The target is NEK from Hexamita inflata.

Target sequence: MSIAIFTNFGYTTQDGELTPLMIAARNNNGQLVEQFICQAGIKDKLGKTALMYAVHAQSYSSIDILKLQENKIFDNYNQTALDHAIEYGFNEVIEHLKA

Starting binder sequence: MEEEKTEELKEELMDLLVDFFEEVREKLEESEDKEAQDELDYIKLLIHSAGMKVEKAESIEELESIIEELEENIDSPEFFEDIQKLKEVIEKYQ

Modelled complex:
């Protein structure tokens, strides 16, 4: 059996398929984030990055890892992950993004 | 001999991980609940990650650690039997 079988099946959400990195970020699994970090920069159909998913889920360890590569990326509405955190009022997330 | 046993165990574990992944995928396709779908997607990723680690492992001890980590991350009683199959296969090689 080949590991390729795992990659032939998409990961499903209401908004379409997410990458492994996005799913890891949403679930605050830092080991998985590190394992799939090569996928940094990939966007979903709304332009959202894994860091933006981590912000929404308040996934602090994922934020600390992902901000190094994705903190300046805009979604399709011209917002960064920091813009999302400010809009949500997540003060602790804002501190993690700025650290 | 040790290397040969390790490769045999890796093949058996991969077969079981693929079966487990496909079971979760089928449950995901049957699900209509978004929160259940999100959890099943996460479980699929955990199995995928375990498979990647199994392919790179060089010892039975590493393989055991990989399955223990998977067990710790999957907090769903409906998959208890799948986890036990993985653990039982490892015991055959110790």
């Amino acid at each position: 059996m080949s590991i390729a079988i795992f990659t032939n099946f998409g990961y499903t959400t209401q908004d379409g398929e997410l990458t492994p990195l996005m799913i890891a970020a949403r679930n605050n699994n830092g080991q998985l984030v590190e394992q799939f970090i090569c996928q940094a920069g990939i966007k979903d159909k709304l332009g959202k990055t894994a860091l933006m998913y981590a912000v929404h889920a308040q996934s602090y360890s994922s934020i600390d890892i992902l901000k190094l590569q994705e903190n300046k990326i805009f979604d399709n509405y011209n917002q960064t992950a920091l813009d999302h955190a400010i809009e949500y009022g997540f003060n602790e997330v804002i501190e993690h993004l700025k650290a | 001999m040790e290397e040969e046993k390790t490769e045999e165990l890796k093949e058996e574990l991969m077969d079981l991980l693929v079966d487990f992944f496909e079971e979760v995928r089928e449950k995901l396709e049957e699900s209509e609940d978004k929160e259940a779908q999100d959890e099943l997607d996460y479980i699929k990723l955990l199995i995928h990650s375990a498979g990647m680690k199994v392919e790179k492992a060089e010892s039975i001890e590493e393989l055991e650690s990989i399955i223990e980590e998977l067990e710790e991350n999957i907090d769903s009683p409906e998959f208890f039997e799948d986890i036990q199959k993985l653990k039982e296969v490892i015991e055959k090689y110790q």

All structures and outcomes here come from computer prediction, and none has been confirmed by experiment.

## Variant 1

Problem: What follows from swapping Y to T at position 42 and S to W at position 49, both on the binder's second helix?

Solution: The pair is predicted to impair binding severely, so the starting design remains the incumbent, the best so far. There, Y42 rests against target I23 and N27 and hydrogen-bonds to N29, while S49 hydrogen-bonds to target Q35. Threonine may be too short and tryptophan too bulky, but the variant cannot be placed reliably on the target.

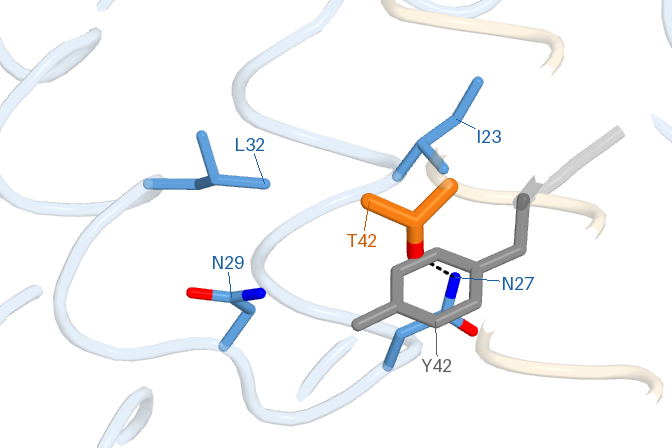
Y to T at position 42 near target I23, N27, N29 and L32, with the old side chain gray, the new one orange and target residues blue. Each close-up shows one of several predicted models, with close polar atoms joined by dashes; the discussion ignores those that don't recur across predictions.

## Variant 2

Problem: How does the binder fare with M to A at position 52 and E to K at position 69?

Solution: Predicted binding is greatly impaired, and the incumbent stays. M52 on the second helix lies against target I3, Q35 and F36, whereas alanine only grazes F6. K69 on the third helix gains a hydrogen bond to target Q31, but S49 loses its backbone bond to Q35. Position 52 probably needs more reach than alanine offers.

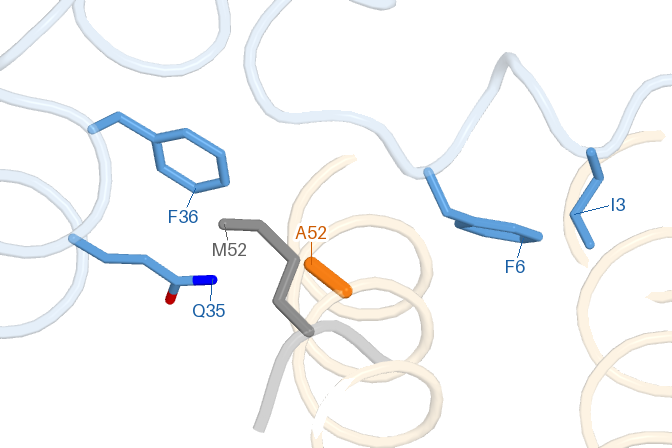
M to A at position 52, with target I3, F6, Q35 and F36.

## Variant 3

Problem: What about V to P at position 18, in the first helix, with Y to A at position 42?

Solution: These swaps are predicted to impair binding heavily and are dropped. The incumbent's V18 touches target M1, I5 and F6. Proline tends to disrupt helices, and alanine removes the ring and hydroxyl that Y42 presents to target I23, N27 and N29. Either could explain why no dependable binding arrangement emerges.

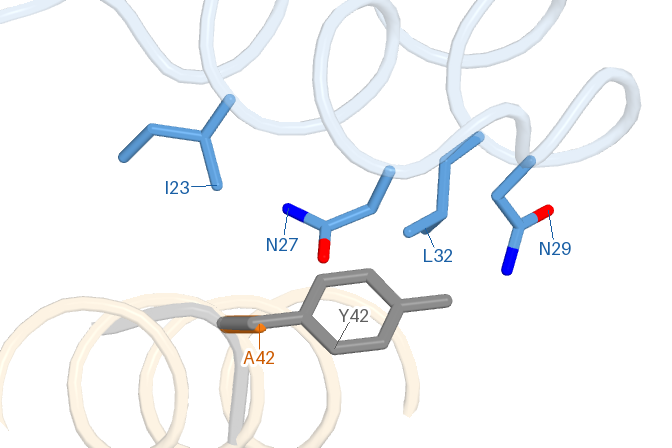
Y to A at position 42, overlaid on the earlier design's pose, with target I23, N27, N29 and L32.

## Variant 4

Problem: What do D to A at position 41 and L to V at position 45 do on the second helix?

Solution: Together they are predicted to improve binding, making this the new incumbent. A41 gives up aspartate's hydrogen bond to the target's T12 backbone and just brushes Y11 and I23. V45 loses target A24 but keeps Y11, P20, I23, L32 and F36, and binder L46 now meets target L32. Smaller side chains may let the helix settle better, and losing a charge beside this greasy patch could also help.

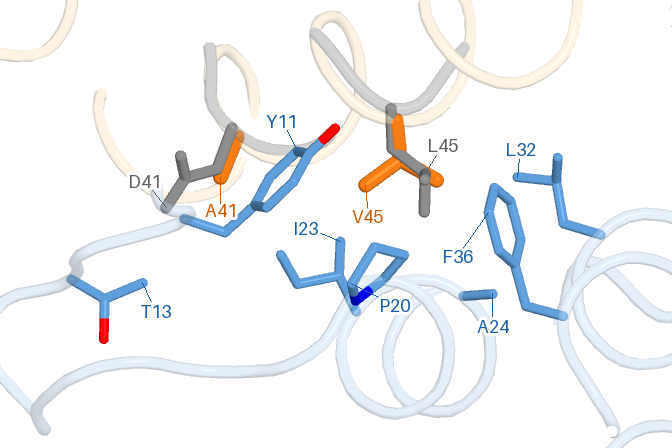
L to V at position 45 and D to A at position 41, with target Y11, P20, I23, A24, L32 and F36.

## Variant 5

Problem: How do L to Q at position 17, F to V at position 21, L to F at position 46 and E to K at position 55 combine?

Solution: The combination is predicted to impair binding sharply and is set aside. In the incumbent, L17 skims target F6, F21 meets F6 and Y11, L46 meets L32, and E55 meets I3. Reshaping several hydrophobic side chains may spoil the fit, but the variant's placement is too uncertain to single out a cause.

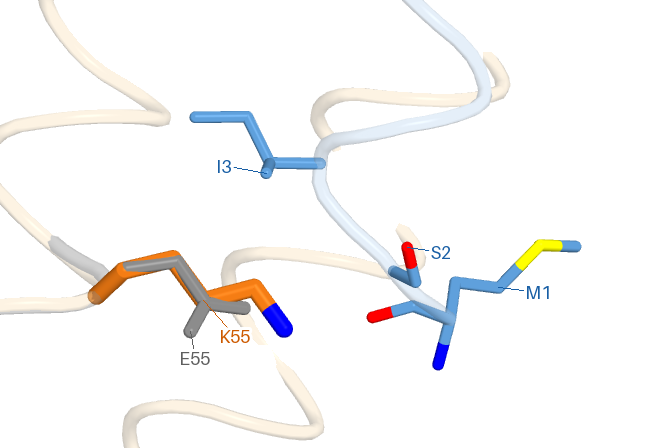
E to K at position 55, overlaid on the earlier design's pose, with target M1, S2 and I3.

## Variant 6

Problem: What comes of K to E at position 34, K to M at position 44, H to Q at position 48 and E to L at position 78?

Solution: This set is predicted to improve binding and becomes the incumbent. On the second helix, Q48 keeps histidine's contacts with target F6, F36 and Y11 and adds hydrogen bonds to the F6 and N8 backbone. M44 stays against target Y11 but loses a bond to the G10 backbone. E34 rests on target Q14, giving up a salt bridge with target D15 but ending a likely repulsion from R26. L78, in a loop, has no lasting target contact. The new bonds and the charge relief are both plausible contributors.

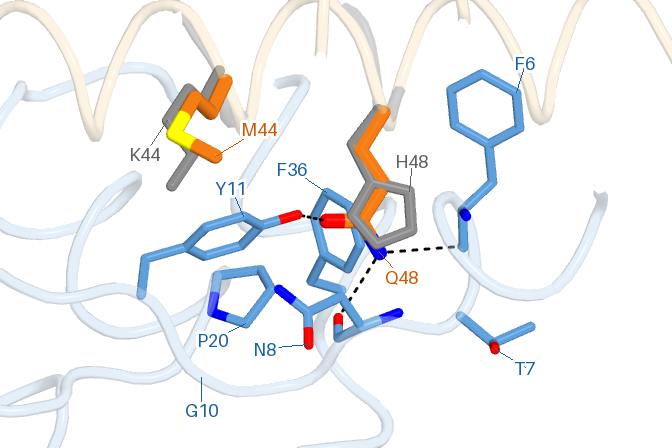
H to Q at position 48 and K to M at position 44, with target F6, N8, G10, Y11 and F36.

## Variant 7

Problem: What happens with F to L at position 21 and A to D at position 41?

Solution: The swaps are predicted to impair binding, so the incumbent holds. L21 touches target F9 in place of I5 and Y11. D41 sits against target I23 without recovering its bond to T12, which may leave its charge poorly satisfied. Binder V45 also loses target Y11, and Q48 its bond to the N8 backbone.

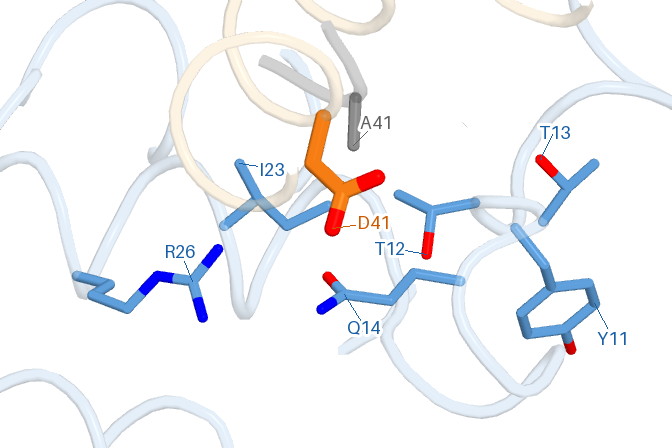
A to D at position 41, with target Y11, T12, T13 and I23.

## Variant 8

Problem: What is the effect of M to Q at position 52 with N to Q at position 73?

Solution: Predicted binding improves, and both swaps pass into the incumbent. Like methionine, Q52 reaches target F36, but it also lies against F6 and hydrogen-bonds to the F6 backbone and to Q35. Binder E55 gains contact with target F6. Position 73, on the third helix, only brushes target N29 either way, so the amide at 52 is the likelier cause.

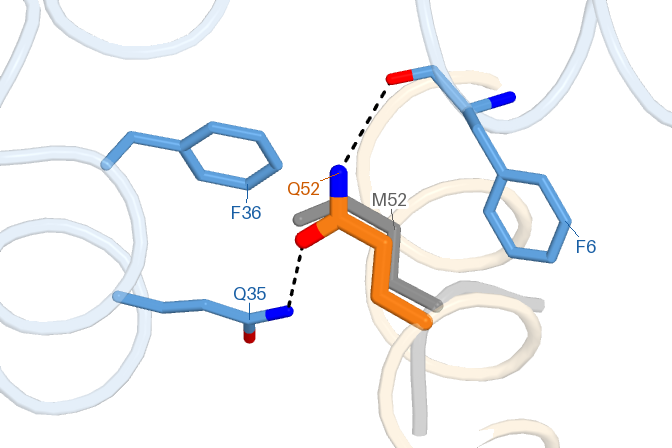
M to Q at position 52, with target F6, Q35 and F36.

## Variant 9

Problem: How does the design respond to M to L at position 14 and G to A at position 51?

Solution: The pair is predicted to impair binding and is not kept. On the first helix, L14 lacks methionine's contact with target F6. On the second, A51 presses on F6, which glycine only grazes. Binder Q48 and Q52 lose their bonds to the target's N8 and F6 backbone, suggesting that this stretch of the target sits less favorably.

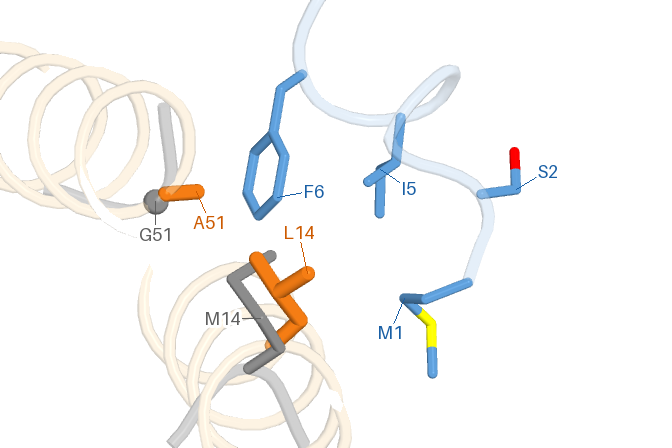
M to L at position 14 and G to A at position 51, with target M1, S2, I5 and F6.

## Variant 10

Problem: And if G to A at position 51 comes with E to D at position 23?

Solution: This pairing is predicted to impair binding too, leaving the incumbent in place. Neither D23, on the first helix, nor A51 touches the target consistently, yet Q48 and Q52 again lose their bonds to the target backbone. The added methyl may disturb these neighbors, although aspartate's weaker preference for helices could also matter.

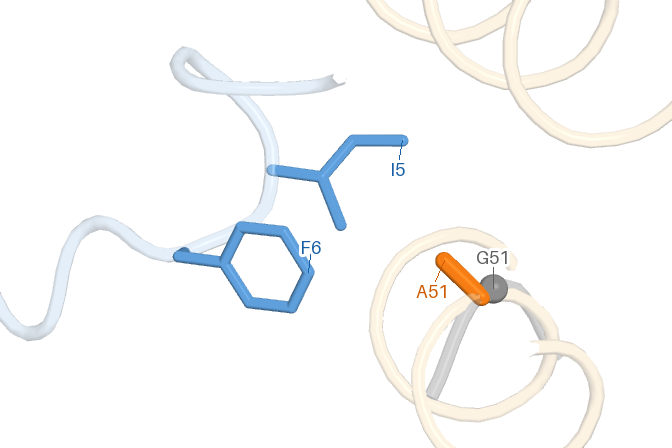
G to A at position 51, with target I5 and F6.

## Variant 11

Problem: What if M to L at position 14 is paired with R to K at position 25?

Solution: Binding is predicted to be impaired, and the swaps are discarded. Position 25, on the first helix, makes no persistent target contact with either residue. L14 again misses target F6, even as binder Q48 gains contact with it. Methionine's longer, flexible side chain probably reaches that ring better.

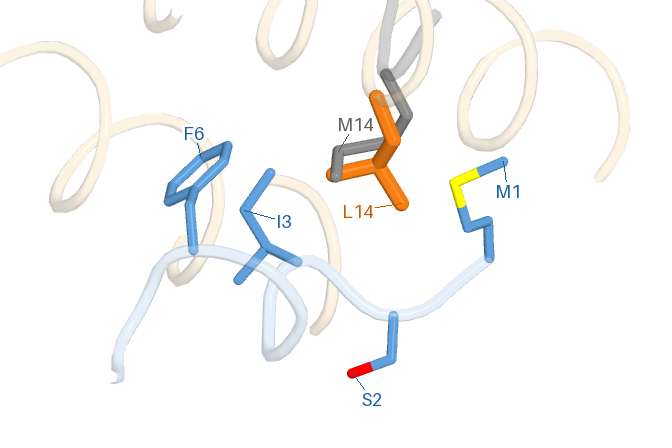
M to L at position 14, with target M1, S2, I3 and F6.

## Variant 12

Problem: What results from Q to R at position 37, Y to F at position 42, Q to F at position 48 and S to D at position 49?

Solution: These second-helix swaps are predicted to impair binding drastically, so the incumbent stands. The binder shifts on the target. R37 gains a bond to the target's T12 backbone, but F42 cannot hydrogen-bond to N29, nor F48 to N8 or Y11. D49 still bonds to target Q35 while bringing a charge against L32 and F36. The rings' added hydrophobic contact apparently does not offset these costs.

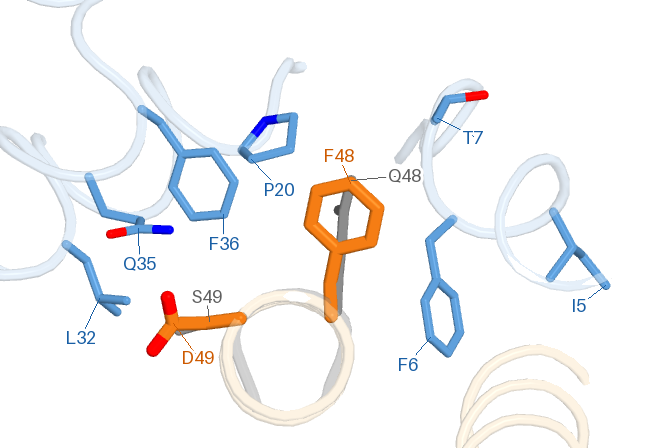
Q to F at position 48 and S to D at position 49, with target F6, P20, L32, Q35 and F36.

## Variant 13

Problem: Where do L to I at position 17, E to I at position 22, D to P at position 38 and Y to F at position 42 lead?

Solution: They are predicted to impair binding by a wide margin and are not adopted. The incumbent's D38 hydrogen-bonds to target Q14 and forms a salt bridge with R26. Proline supplies neither and may distort the second helix. F42 again lacks the bond to target N29. On the first helix, I17 gains target F6 and I22 has no regular target contact, so the polar losses seem the better explanation.

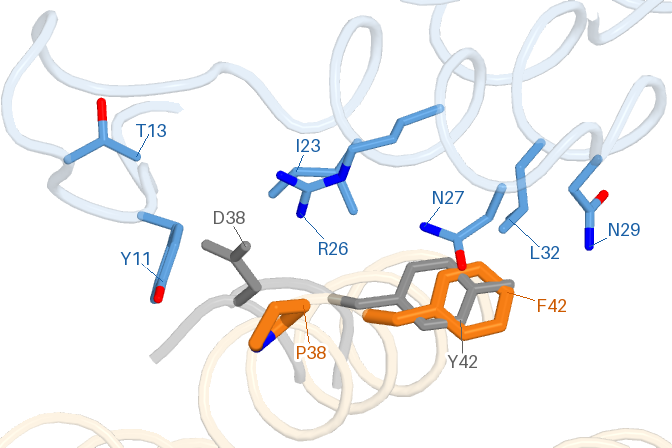
Y to F at position 42 and D to P at position 38, with target I23, R26, N27, N29 and L32.

## Variant 14

Problem: How do M to K at position 44, Q to H at position 48, G to A at position 51 and Q to M at position 52 perform?

Solution: The group is predicted to impair binding, and the incumbent is retained. K44 still meets target Y11, and A51 meets F6. H48 keeps the bond to target Y11 but trades the N8 backbone for that of F6. M52 lies against target I3, Q35 and F36 with no hydrogen bonds. The result fits a preference for glutamine at 48 and 52, without isolating either.

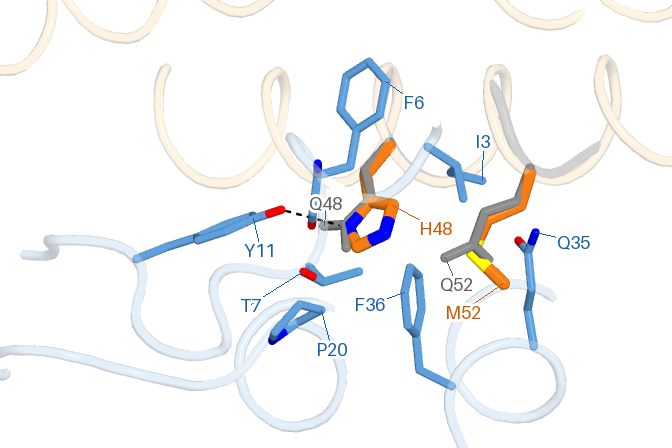
Q to H at position 48 and Q to M at position 52, with target I3, F6, Y11, Q35 and F36.

## Variant 15

Problem: What about L to M at position 46, Q to E at position 48, G to A at position 51 and Q to L at position 52?

Solution: Predicted binding is impaired, so none is carried forward. M46 has a weaker hold on target L32, while A51 touches F6. E48 still bonds to target Y11 but not to the N8 backbone, perhaps because glutamate cannot donate a hydrogen bond. L52 rests on target I3 and F36, giving up glutamine's bonds to F6 and Q35.

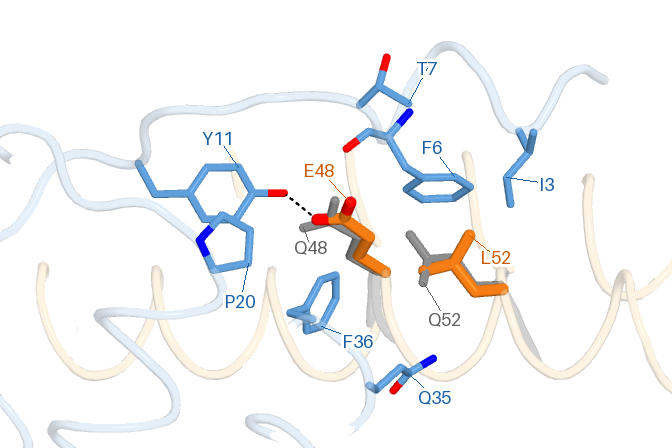
Q to E at position 48 and Q to L at position 52, with target I3, F6, Y11, Q35 and F36.

## Variant 16

Problem: What does F to Y at position 21 do alongside G to A at position 51?

Solution: Predicted binding is essentially unchanged, and the incumbent stays. Y21 keeps the ring's contacts with target I5 and Y11 and adds hydrogen bonds to N8 and Y11. A51 settles against target I5 and F6. Both swaps may be neutral here, or a gain from tyrosine may cancel a cost from alanine.

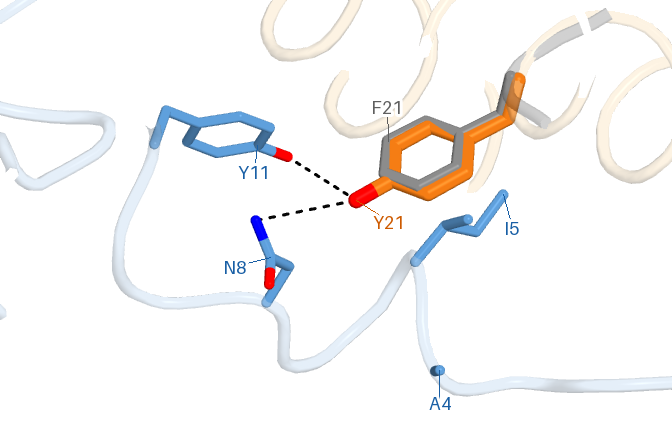
F to Y at position 21, with target A4, I5, N8 and Y11.

## What the predictions favor

The best design overall is variant 8, which also carries the swaps of variants 4 and 6. Its interface is modelled with confidence, and it is predicted to bind far better than the starting design.

Final binder sequence: MEEEKTEELKEELMDLLVDFFEEVREKLEESEDEEAQDELAYIMVLIQSAGQKVEKAESIEELESIIEELEEQIDSPLFFEDIQKLKEVIEKYQ

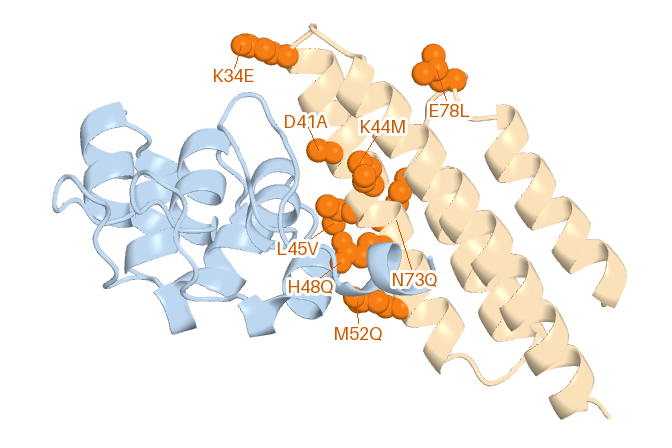
The whole final complex, with the target pale blue, the binder pale orange and side chains that differ from the start as orange spheres.

The binder's second helix carries most of the interface. The predictions favor small, uncharged residues at 41 and 45, with V45 in the patch formed by target Y11, P20, I23, L32 and F36, flanked by binder M44 and L46. Around this they favor hydrogen bonding: glutamine at 48 for target Y11 and the N8 backbone, glutamine at 52 for Q35 and the F6 backbone, serine at 49 for Q35, and tyrosine at 42 for N29. Acidic residues suit 34 and 38, near target Q14 and R26. On the first helix, methionine at 14 reaches target F6, and an aromatic ring at 21 covers I5 and Y11.

The predictions argue against prolines in these helices, charges beside the hydrophobic patch, and nonpolar replacements at 42, 48 or 52. Alanine at 51 shows no advantage over glycine. Because every variant combines swaps, each single-position preference remains an inference.